# An antibody Fv against a Heliorestis convoluta nucleotidyltransferase domain

A glutamate on a target loop, flanked by two antibody arginines, was the most distinctive residue of this site. The target was a nucleotidyltransferase domain-containing protein from Heliorestis convoluta. All structures and effects described here were computed, and none was confirmed by experiment.

Target sequence: MLPYEKDINKIRSQLIEKFNPIDIILFGSCAKKRVRRGSDIDLCIIISTKNKRETTMEMYLAIESDIDIDFVLFTPDEWLTYKEDLTTFAGLIHRTGVSILDRYSEI

Starting Fv: VH: QVQLQQPGAELVKPGASVKLSCKASGYISTSDLFHWVKQRPGRGLEWIGRIRFDSGFTKYNEKFKSKATLTVDKPSSTAYMQLSSLTSEDSAVYYCAREIVSGGKLSHYWGQGTTLTVSS VL: QAVVTQESALTTSPGETVTLTCRSSTGAVADKMFANWVQEKPDHLFTGLIGGTSNRIPGVPARFSGSLIGDKAALTITGAQTEDEAIYFCALLYKKHLVFGGGTKLTVL

Folding the sequences together gives this model.
């Protein structure tokens, strides 16, 4: 079973319903399958927004989860600009993360 | 006007339970959160937990997980906190605070608090 | 467990600018900690001042402002007034858990 599978799919459903993101990318310890008690769920959200700080705040407050979540937001233009640059955080996420815009499962 | 109505005082016996209320006036958005805070003299403020009004989803301070239960009643626009197995350590003023987020801007509004006295 | 630290007491005078600070035991205060500020006046009167670092809540006087300064969250009162004598609490959000500071008693003489 994938780490936090039920929790991640509940979070995914809320994000799609409330924010309609372009992509949701799981990264960090869950993507590496190195989850410990107290590990966060790290999510990168590709989303059209005029103010990333405000949208990030709204996500922290709106998304319900028993497991702590860390959000990182990129606009589509930022993502396209940086995802292939291995010296950037976007590049790291693109290389090591897994898209979960479709359901998070082992298939 | 954002207003939160709480009873001024509650007197209860040790070992009992009590259900404290926090009634909101005006329109409540689906995203509004209701927080509960404990204040004892010389002890500052302790966050107990919060509840999302529309879904009933809760998050608790670990210290209070076995003590407090948060609920909402949508028809009456009222948030509740039940405190169980009361002891003298539960004597305090309990506040509700309503958190409203609009356009990424956070506002918070406080009730006047309920003074809970746990006494034989 | 994270600890939020505030000055225990500060003294200022009418017309002066005073800054109250809010420090996190886990490191620099970040925007995602959504620093909140609330004022307590006598008889348990709590009034929200600042939400999410810098958002002045509607109805709060313009002399109150919130910011991040260095590693700390800050509440600045520009042109303090005698009615600003109160206790000021900050609260920081650690993921989903809110932690209050011990409060700063501001005296305006």
């Amino acid at each position: 079973m994938l780490p936090y599978e039920k929790d991640i799919n509940k979070i995914r459903s809320q994000l799609i319903e409330k924010f309609n993101p372009i992509d949701i990318i799981l990264f960090g310890s869950c993507a590496k399958k190195r989850v410990r008690r107290g590990s966060d769920i790290d999510l990168c959200i590709i989303i059209s927004t005029k103010n990333k700080r405000e949208t990030t705040m709204e996500m922290y407050l709106a998304i319900e989860s028993d497991i702590d979540i860390d959000f990182v937001l990129f606009t589509p233009d930022e993502w396209l600009t940086y995802k292939e640059d291995l010296t950037t955080f976007a590049g790291l996420i693109h290389r090591t993360g897994v898209s979960i815009l479709d359901r998070y499962s082992e298939i | 006007q954002v207003q939160l109505q709480q009873p001024g005082a509650e007197l209860v016996k040790p070992g009992a339970s009590v259900k404290l209320s926090c009634k909101a006036s005006g329109y409540i958005s689906t995203s509004d959160l209701f927080h509960w805070v404990k204040q004892r003299p010389g002890r500052g403020l302790e966050w107990i937990g919060r509840i999302r009004f529309d879904s009933g989803f809760t998050k608790y301070n670990e210290k209070f997980k076995s003590k407090a239960t948060l609920t909402v009643d949508k028809p009456s626009s009222t948030a509740y906190m039940q405190l169980s197995s009361l002891t003298s350590e539960d004597s305090a003023v309990y506040y509700c605070a309503r958190e409203i987020v609009s356009g990424g801007k956070l506002s918070h509004y406080w009730g006047q608090g309920t003074t809970l006295t746990v006494s034989s | 467990q994270a600890v939020v630290t505030q000055e225990s007491a500060l003294t200022t005078s009418p017309g002066e600018t005073v800054t109250l600070t809010c420090r996190s035991s886990t490191g620099a205060v970040a925007d995602k900690m959504f620093a909140n500020w609330v004022q307590e006046k006598p008889d348990h009167l709590f009034t929200g001042l600042i939400g999410g670092t810098s958002n002045r809540i509607p109805g709060v006087p313009a002399r109150f402002s919130g910011s991040l300064i260095g590693d700390k969250a800050a509440l600045t009162i520009t042109g303090a007034q005698t009615e600003d004598e109160a206790i000021y609490f900050c609260a920081l959000l650690y993921k989903k858990h809110l932690v209050f500071g011990g409060g700063t008693k501001l005296t305006v003489l």

Numbering runs sequentially along each chain, without an antibody scheme. The glutamate, target Glu64, lay just beyond a helix presenting Arg53, Met57 and Leu61. The starting Fv was the first lead.

## Heavy-chain arginine 52 to proline, light-chain aspartate 31 to asparagine

Heavy-chain Arg52, in CDR-H2, formed a salt bridge with target Glu64 and a hydrogen bond to the Leu61 backbone. Light-chain Asp31, in CDR-L1, paired with target Arg53. The design bearing both replacements was predicted to fall far below the current lead. No reliable pose emerged. Two charge pairs had been removed, and their effects could not be separated.

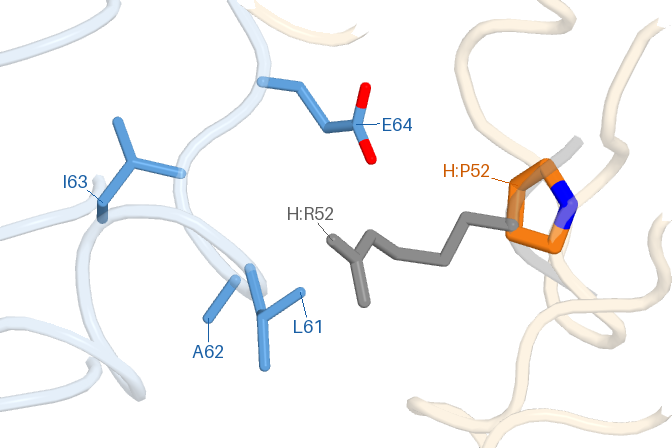
Heavy-chain arginine 52 to proline near target Leu61, Ala62, Ile63 and Glu64, with the old side chain gray, the new orange and target residues blue. In every panel, a dashed line is a polar contact in that particular model; the text goes by what most predictions agree on, which may be fewer bonds.

## Light-chain aspartate 31 to isoleucine

This replacement changed only the partner of target Arg53. With isoleucine, the Fv was predicted to hold the target less firmly. Its placement was uncertain, plausibly because a hydrocarbon side chain could not complement the arginine's charge.

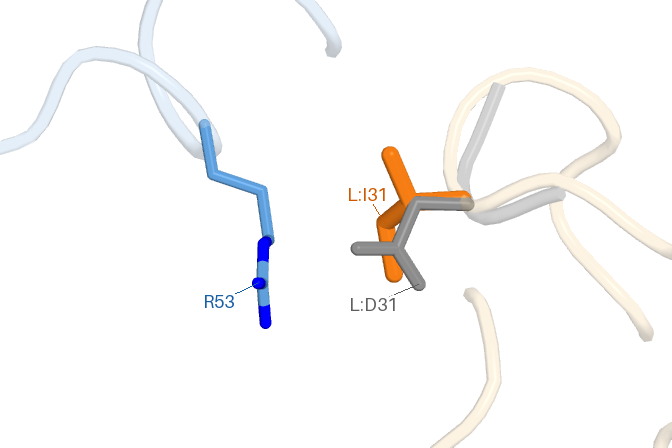
Light-chain aspartate 31 to isoleucine, overlaid on the earlier pose beside target Arg53.

## Heavy-chain valine 101 to leucine

Val101, in CDR-H3, rested against target Leu61. With leucine in place, the design appeared to match the current lead in modelled binding. Leucine also reached target Met57 and Glu58, but light-chain Phe34 lost Leu61, so packing may merely have been redistributed.

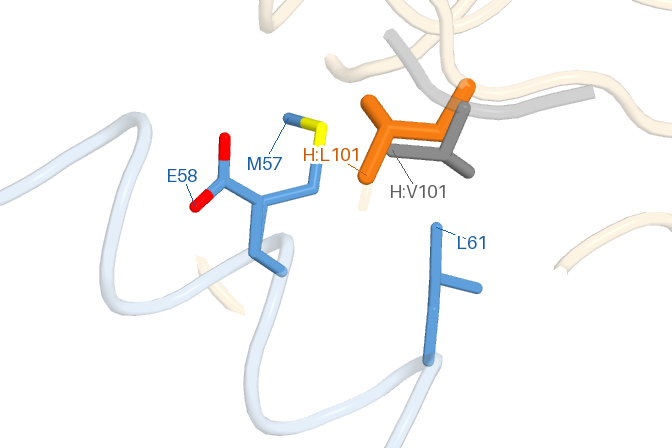
Heavy-chain valine 101 to leucine beside target Met57, Glu58 and Leu61.

## Light-chain isoleucine 57 to threonine

Ile57, in CDR-L2, had no lasting contact with the target. The replacement had no appreciable effect on predicted binding. Threonine also stayed clear of the target, which probably explained the tolerance.

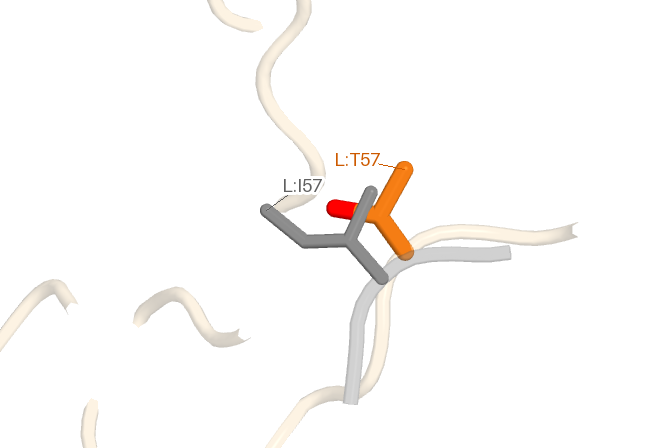
Light-chain isoleucine 57 to threonine, with no target residue near enough to draw.

## Light-chain phenylalanine 34 to tyrosine

Phe34, in CDR-L1, lay against target Met57, Tyr60 and Leu61. The tyrosine variant showed essentially unchanged computed binding. It touched target Arg53 and Met57 and hydrogen-bonded to the Met57 backbone, perhaps offsetting the packing lost at Tyr60 and Leu61.

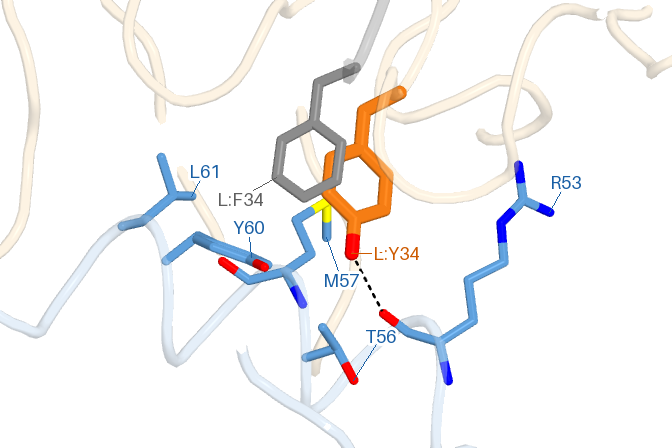
Light-chain phenylalanine 34 to tyrosine among target Arg53, Thr56, Met57, Tyr60 and Leu61.

## Light-chain tyrosine 94 to histidine and lysine 96 to threonine

In CDR-L3, Tyr94 made no persistent target contact, while Lys96 hydrogen-bonded to the backbone of target Ile63. The double variant outperformed the current lead in the predictions and took its place. His94 remained out of contact, and Thr96 hydrogen-bonded to target Asp68. A short hydroxyl side chain may have suited that loop, but neither replacement was tested alone.

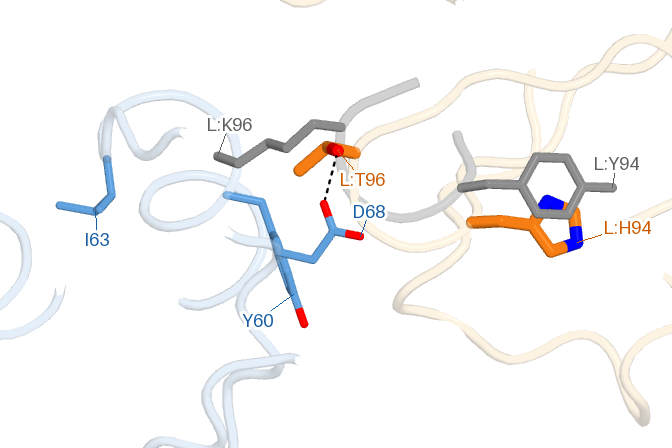
Light-chain lysine 96 to threonine and tyrosine 94 to histidine, with target Tyr60, Ile63 and Asp68.

## Heavy-chain serine 55 to aspartate

Ser55, in CDR-H2, hydrogen-bonded to target Glu64. With aspartate, the Fv was expected to grip the target less firmly. The pose shifted, Asp55 found no stable partner, and heavy-chain Arg50 took over the Glu64 salt bridge from Arg52. Losing the hydroxyl and adding a like charge near the glutamate probably both mattered.

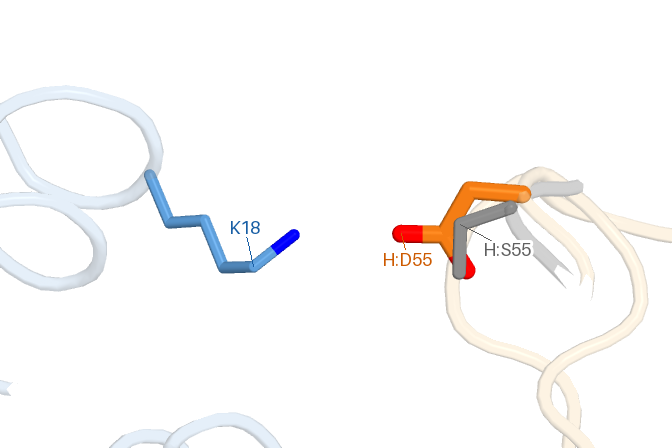
Heavy-chain serine 55 to aspartate near target Lys18, with the old binder overlaid on the new pose.

## Heavy-chain arginine 52 to aspartate, light-chain aspartate 31 to glutamine

The original residues formed salt bridges with target Glu64 and Arg53, respectively. With both replaced, predicted binding fell far short of the current lead. No dependable pose was found. An acid facing Glu64 was a likely liability, although the glutamine could also have contributed.

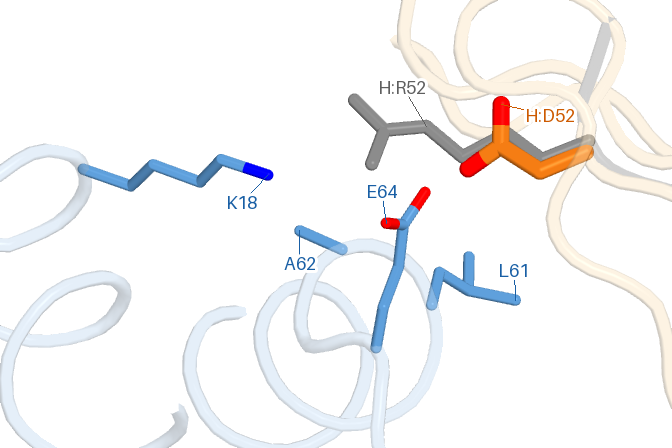
Heavy-chain arginine 52 to aspartate, overlaid on the earlier pose with target Lys18, Leu61, Ala62 and Glu64.

## Light-chain lysine 32 to glutamate

Lys32, in CDR-L1, paired with Asp70 on a target strand. The replacement impaired modelled binding. Glutamate lay against target Tyr60 with no salt bridge, suggesting that positive charge was useful here.

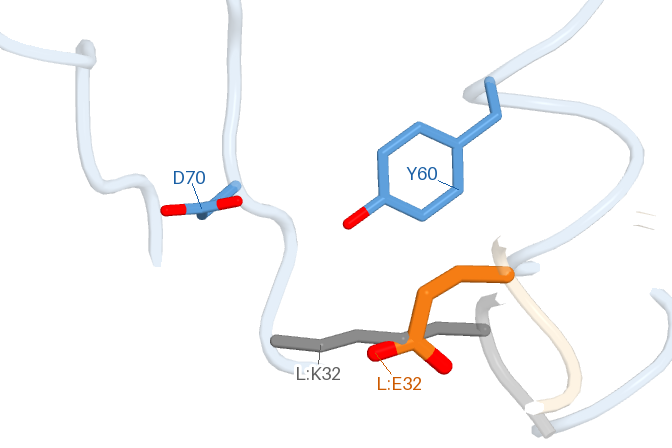
Light-chain lysine 32 to glutamate beside target Tyr60 and Asp70.

## Heavy-chain leucine 106 to valine

Leu106, in CDR-H3, touched target Met57. The valine variant showed about the same predicted binding. Valine kept that contact, so the smaller hydrophobic group apparently sufficed.

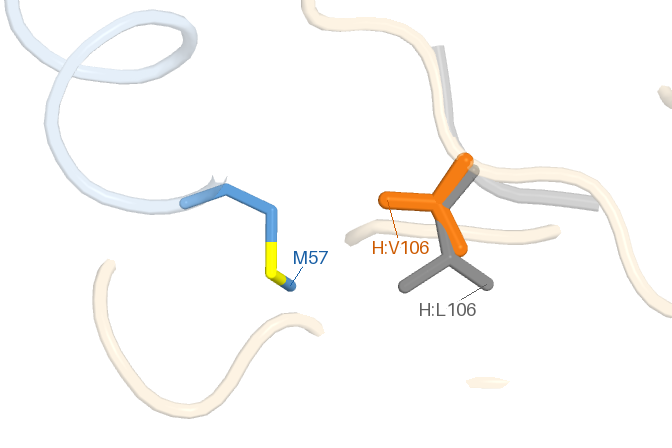
Heavy-chain leucine 106 to valine beside target Met57.

## Heavy-chain arginine 52 to glutamine

Here the arginine paired with target Glu64 was replaced alone. The design was predicted to perform far worse than the current lead. It had no convincing pose, implying that a neutral amide could not stand in for arginine's charge and reach.

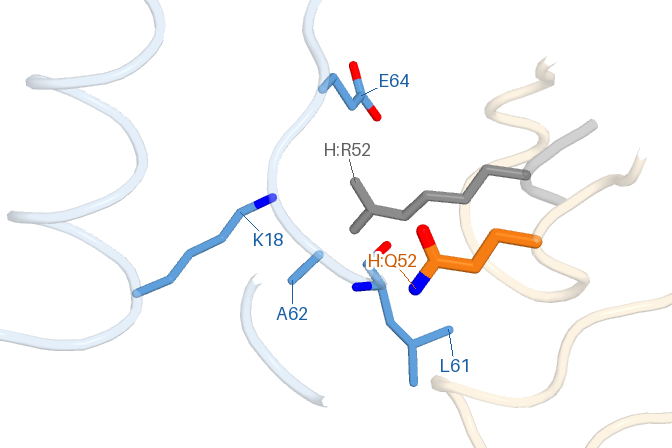
Heavy-chain arginine 52 to glutamine with target Lys18, Leu61, Ala62 and Glu64.

## Heavy-chain glutamate 99 to alanine

Glu99, in CDR-H3, only grazed target Leu61. With alanine, the Fv was predicted to hold the target far more firmly, and this design became the current lead.

Ala99 itself made no regular target contact. Heavy-chain Val101 traded target Leu61 for Glu58, heavy-chain Lys105 gained a salt bridge with target Glu54, and light-chain Asp31 lost its bridge to target Arg53. Removing a charge beside a hydrophobic patch on an acidic helix may have eased burial and let CDR-H3 settle differently.

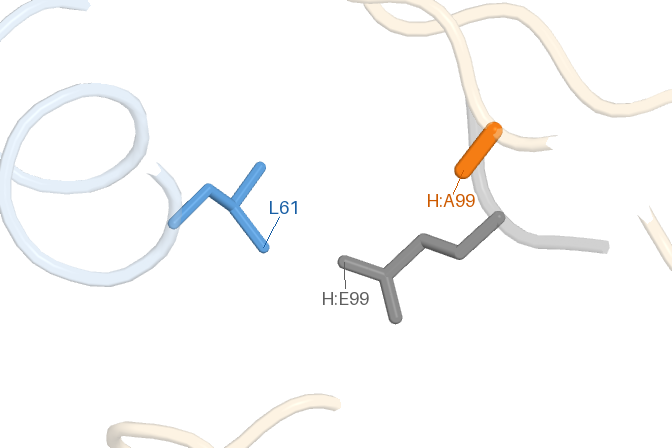
Heavy-chain glutamate 99 to alanine near target Leu61.

## Heavy-chain phenylalanine 57 to histidine, light-chain threonine 53 to tryptophan

Phe57, in CDR-H2, covered target Glu64, Ser65 and Asp66, while Thr53, in CDR-L2, hydrogen-bonded to target Arg53. With both replacements, computed binding appeared level with the current lead. Histidine kept the Glu64 contact and hydrogen-bonded to Asp66, and tryptophan lay against target Arg53 and Glu54. CDR-H3 lost some packing, so gains and losses may have cancelled.

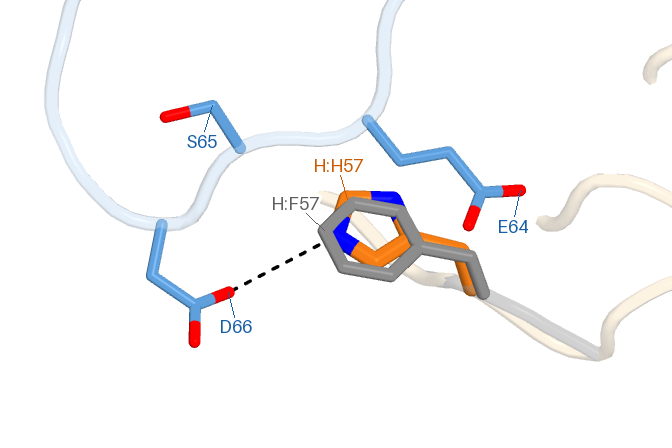
Heavy-chain phenylalanine 57 to histidine beside target Glu64, Ser65 and Asp66.

## Heavy-chain serine 55 to histidine

Ser55 still hydrogen-bonded to target Glu64. Histidine severely impaired predicted binding. The complex could not be placed reliably, perhaps because the ring crowded the glutamate. Together with the aspartate result, this suggested a need for a small, neutral hydrogen-bond donor.

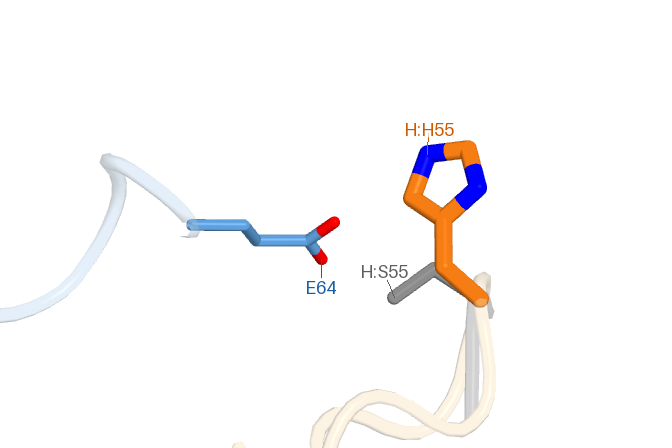
Heavy-chain serine 55 to histidine, overlaid on the earlier pose beside target Glu64.

## Light-chain leucine 93 to methionine

Leu93, in CDR-L3, contacted target Leu61. The methionine variant showed comparable modelled binding. It reached both Leu61 and Met57, and either hydrophobic side chain seemed adequate for this patch.

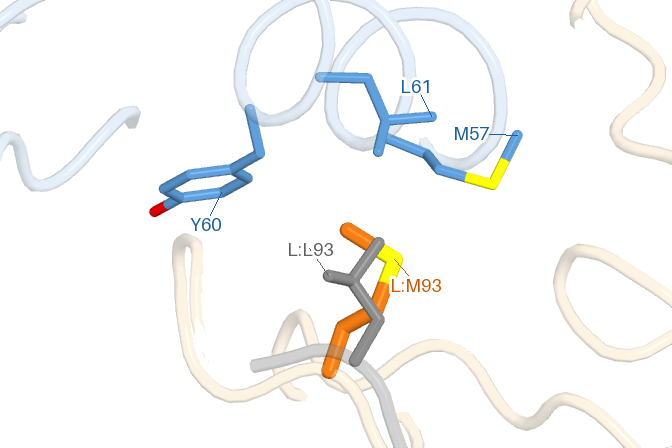
Light-chain leucine 93 to methionine among target Met57, Tyr60 and Leu61.

## Heavy-chain arginine 52 to isoleucine

Besides pairing with target Glu64, Arg52 now hydrogen-bonded to the Leu61 and Ala62 backbones. The isoleucine design fell far below the current lead in predicted binding. The pose shifted, isoleucine touched only target Ala62, and heavy-chain Ser55 and Phe57 both lost Glu64. The arginine had probably anchored this part of CDR-H2.

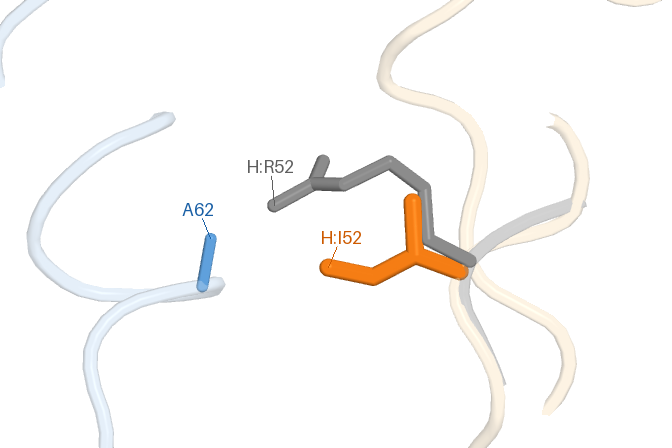
Heavy-chain arginine 52 to isoleucine near target Ala62, with the old binder overlaid on the new pose.

## The final design and what the target wanted

The best design combined light-chain tyrosine 94 to histidine and lysine 96 to threonine with heavy-chain glutamate 99 to alanine. It was predicted to bind far better than the starting Fv, with a confidently modelled interface.

Final Fv: VH: QVQLQQPGAELVKPGASVKLSCKASGYISTSDLFHWVKQRPGRGLEWIGRIRFDSGFTKYNEKFKSKATLTVDKPSSTAYMQLSSLTSEDSAVYYCARAIVSGGKLSHYWGQGTTLTVSS VL: QAVVTQESALTTSPGETVTLTCRSSTGAVADKMFANWVQEKPDHLFTGLIGGTSNRIPGVPARFSGSLIGDKAALTITGAQTEDEAIYFCALLHKTHLVFGGGTKLTVL

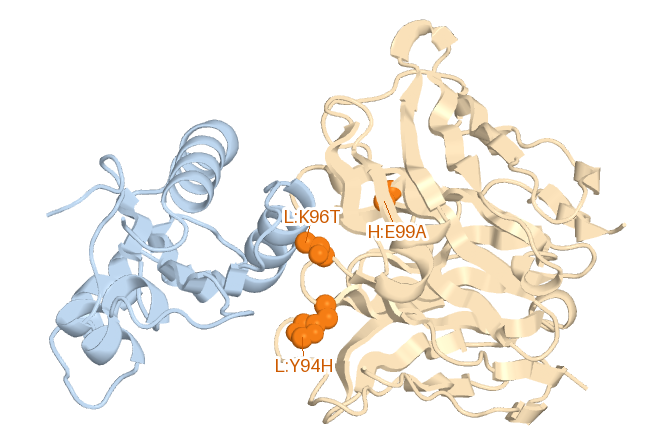
The final complex, with the target pale blue, the binder pale orange and side chains differing from the start as orange spheres.

The predictions favored arginine at heavy-chain 52 and serine at heavy-chain 55, both holding target Glu64, and lysine at light-chain 32 opposite target Asp70. Hydrophobic side chains at heavy-chain 106 and light-chain 34 and 93 covered target Met57 and Leu61, where conservative replacements changed little.

Small, uncharged alanine was preferred to glutamate at heavy-chain 99. Light-chain His94 and Thr96 were supported only as a pair, and the threonine's bond to target Asp68 was absent from the final interface. Light-chain Asp31 was preferred to isoleucine early on, although its salt bridge later proved dispensable.

Above all, the predictions argued against replacing heavy-chain Arg52, putting bulk or negative charge at heavy-chain 55, or facing target Asp70 with another acid.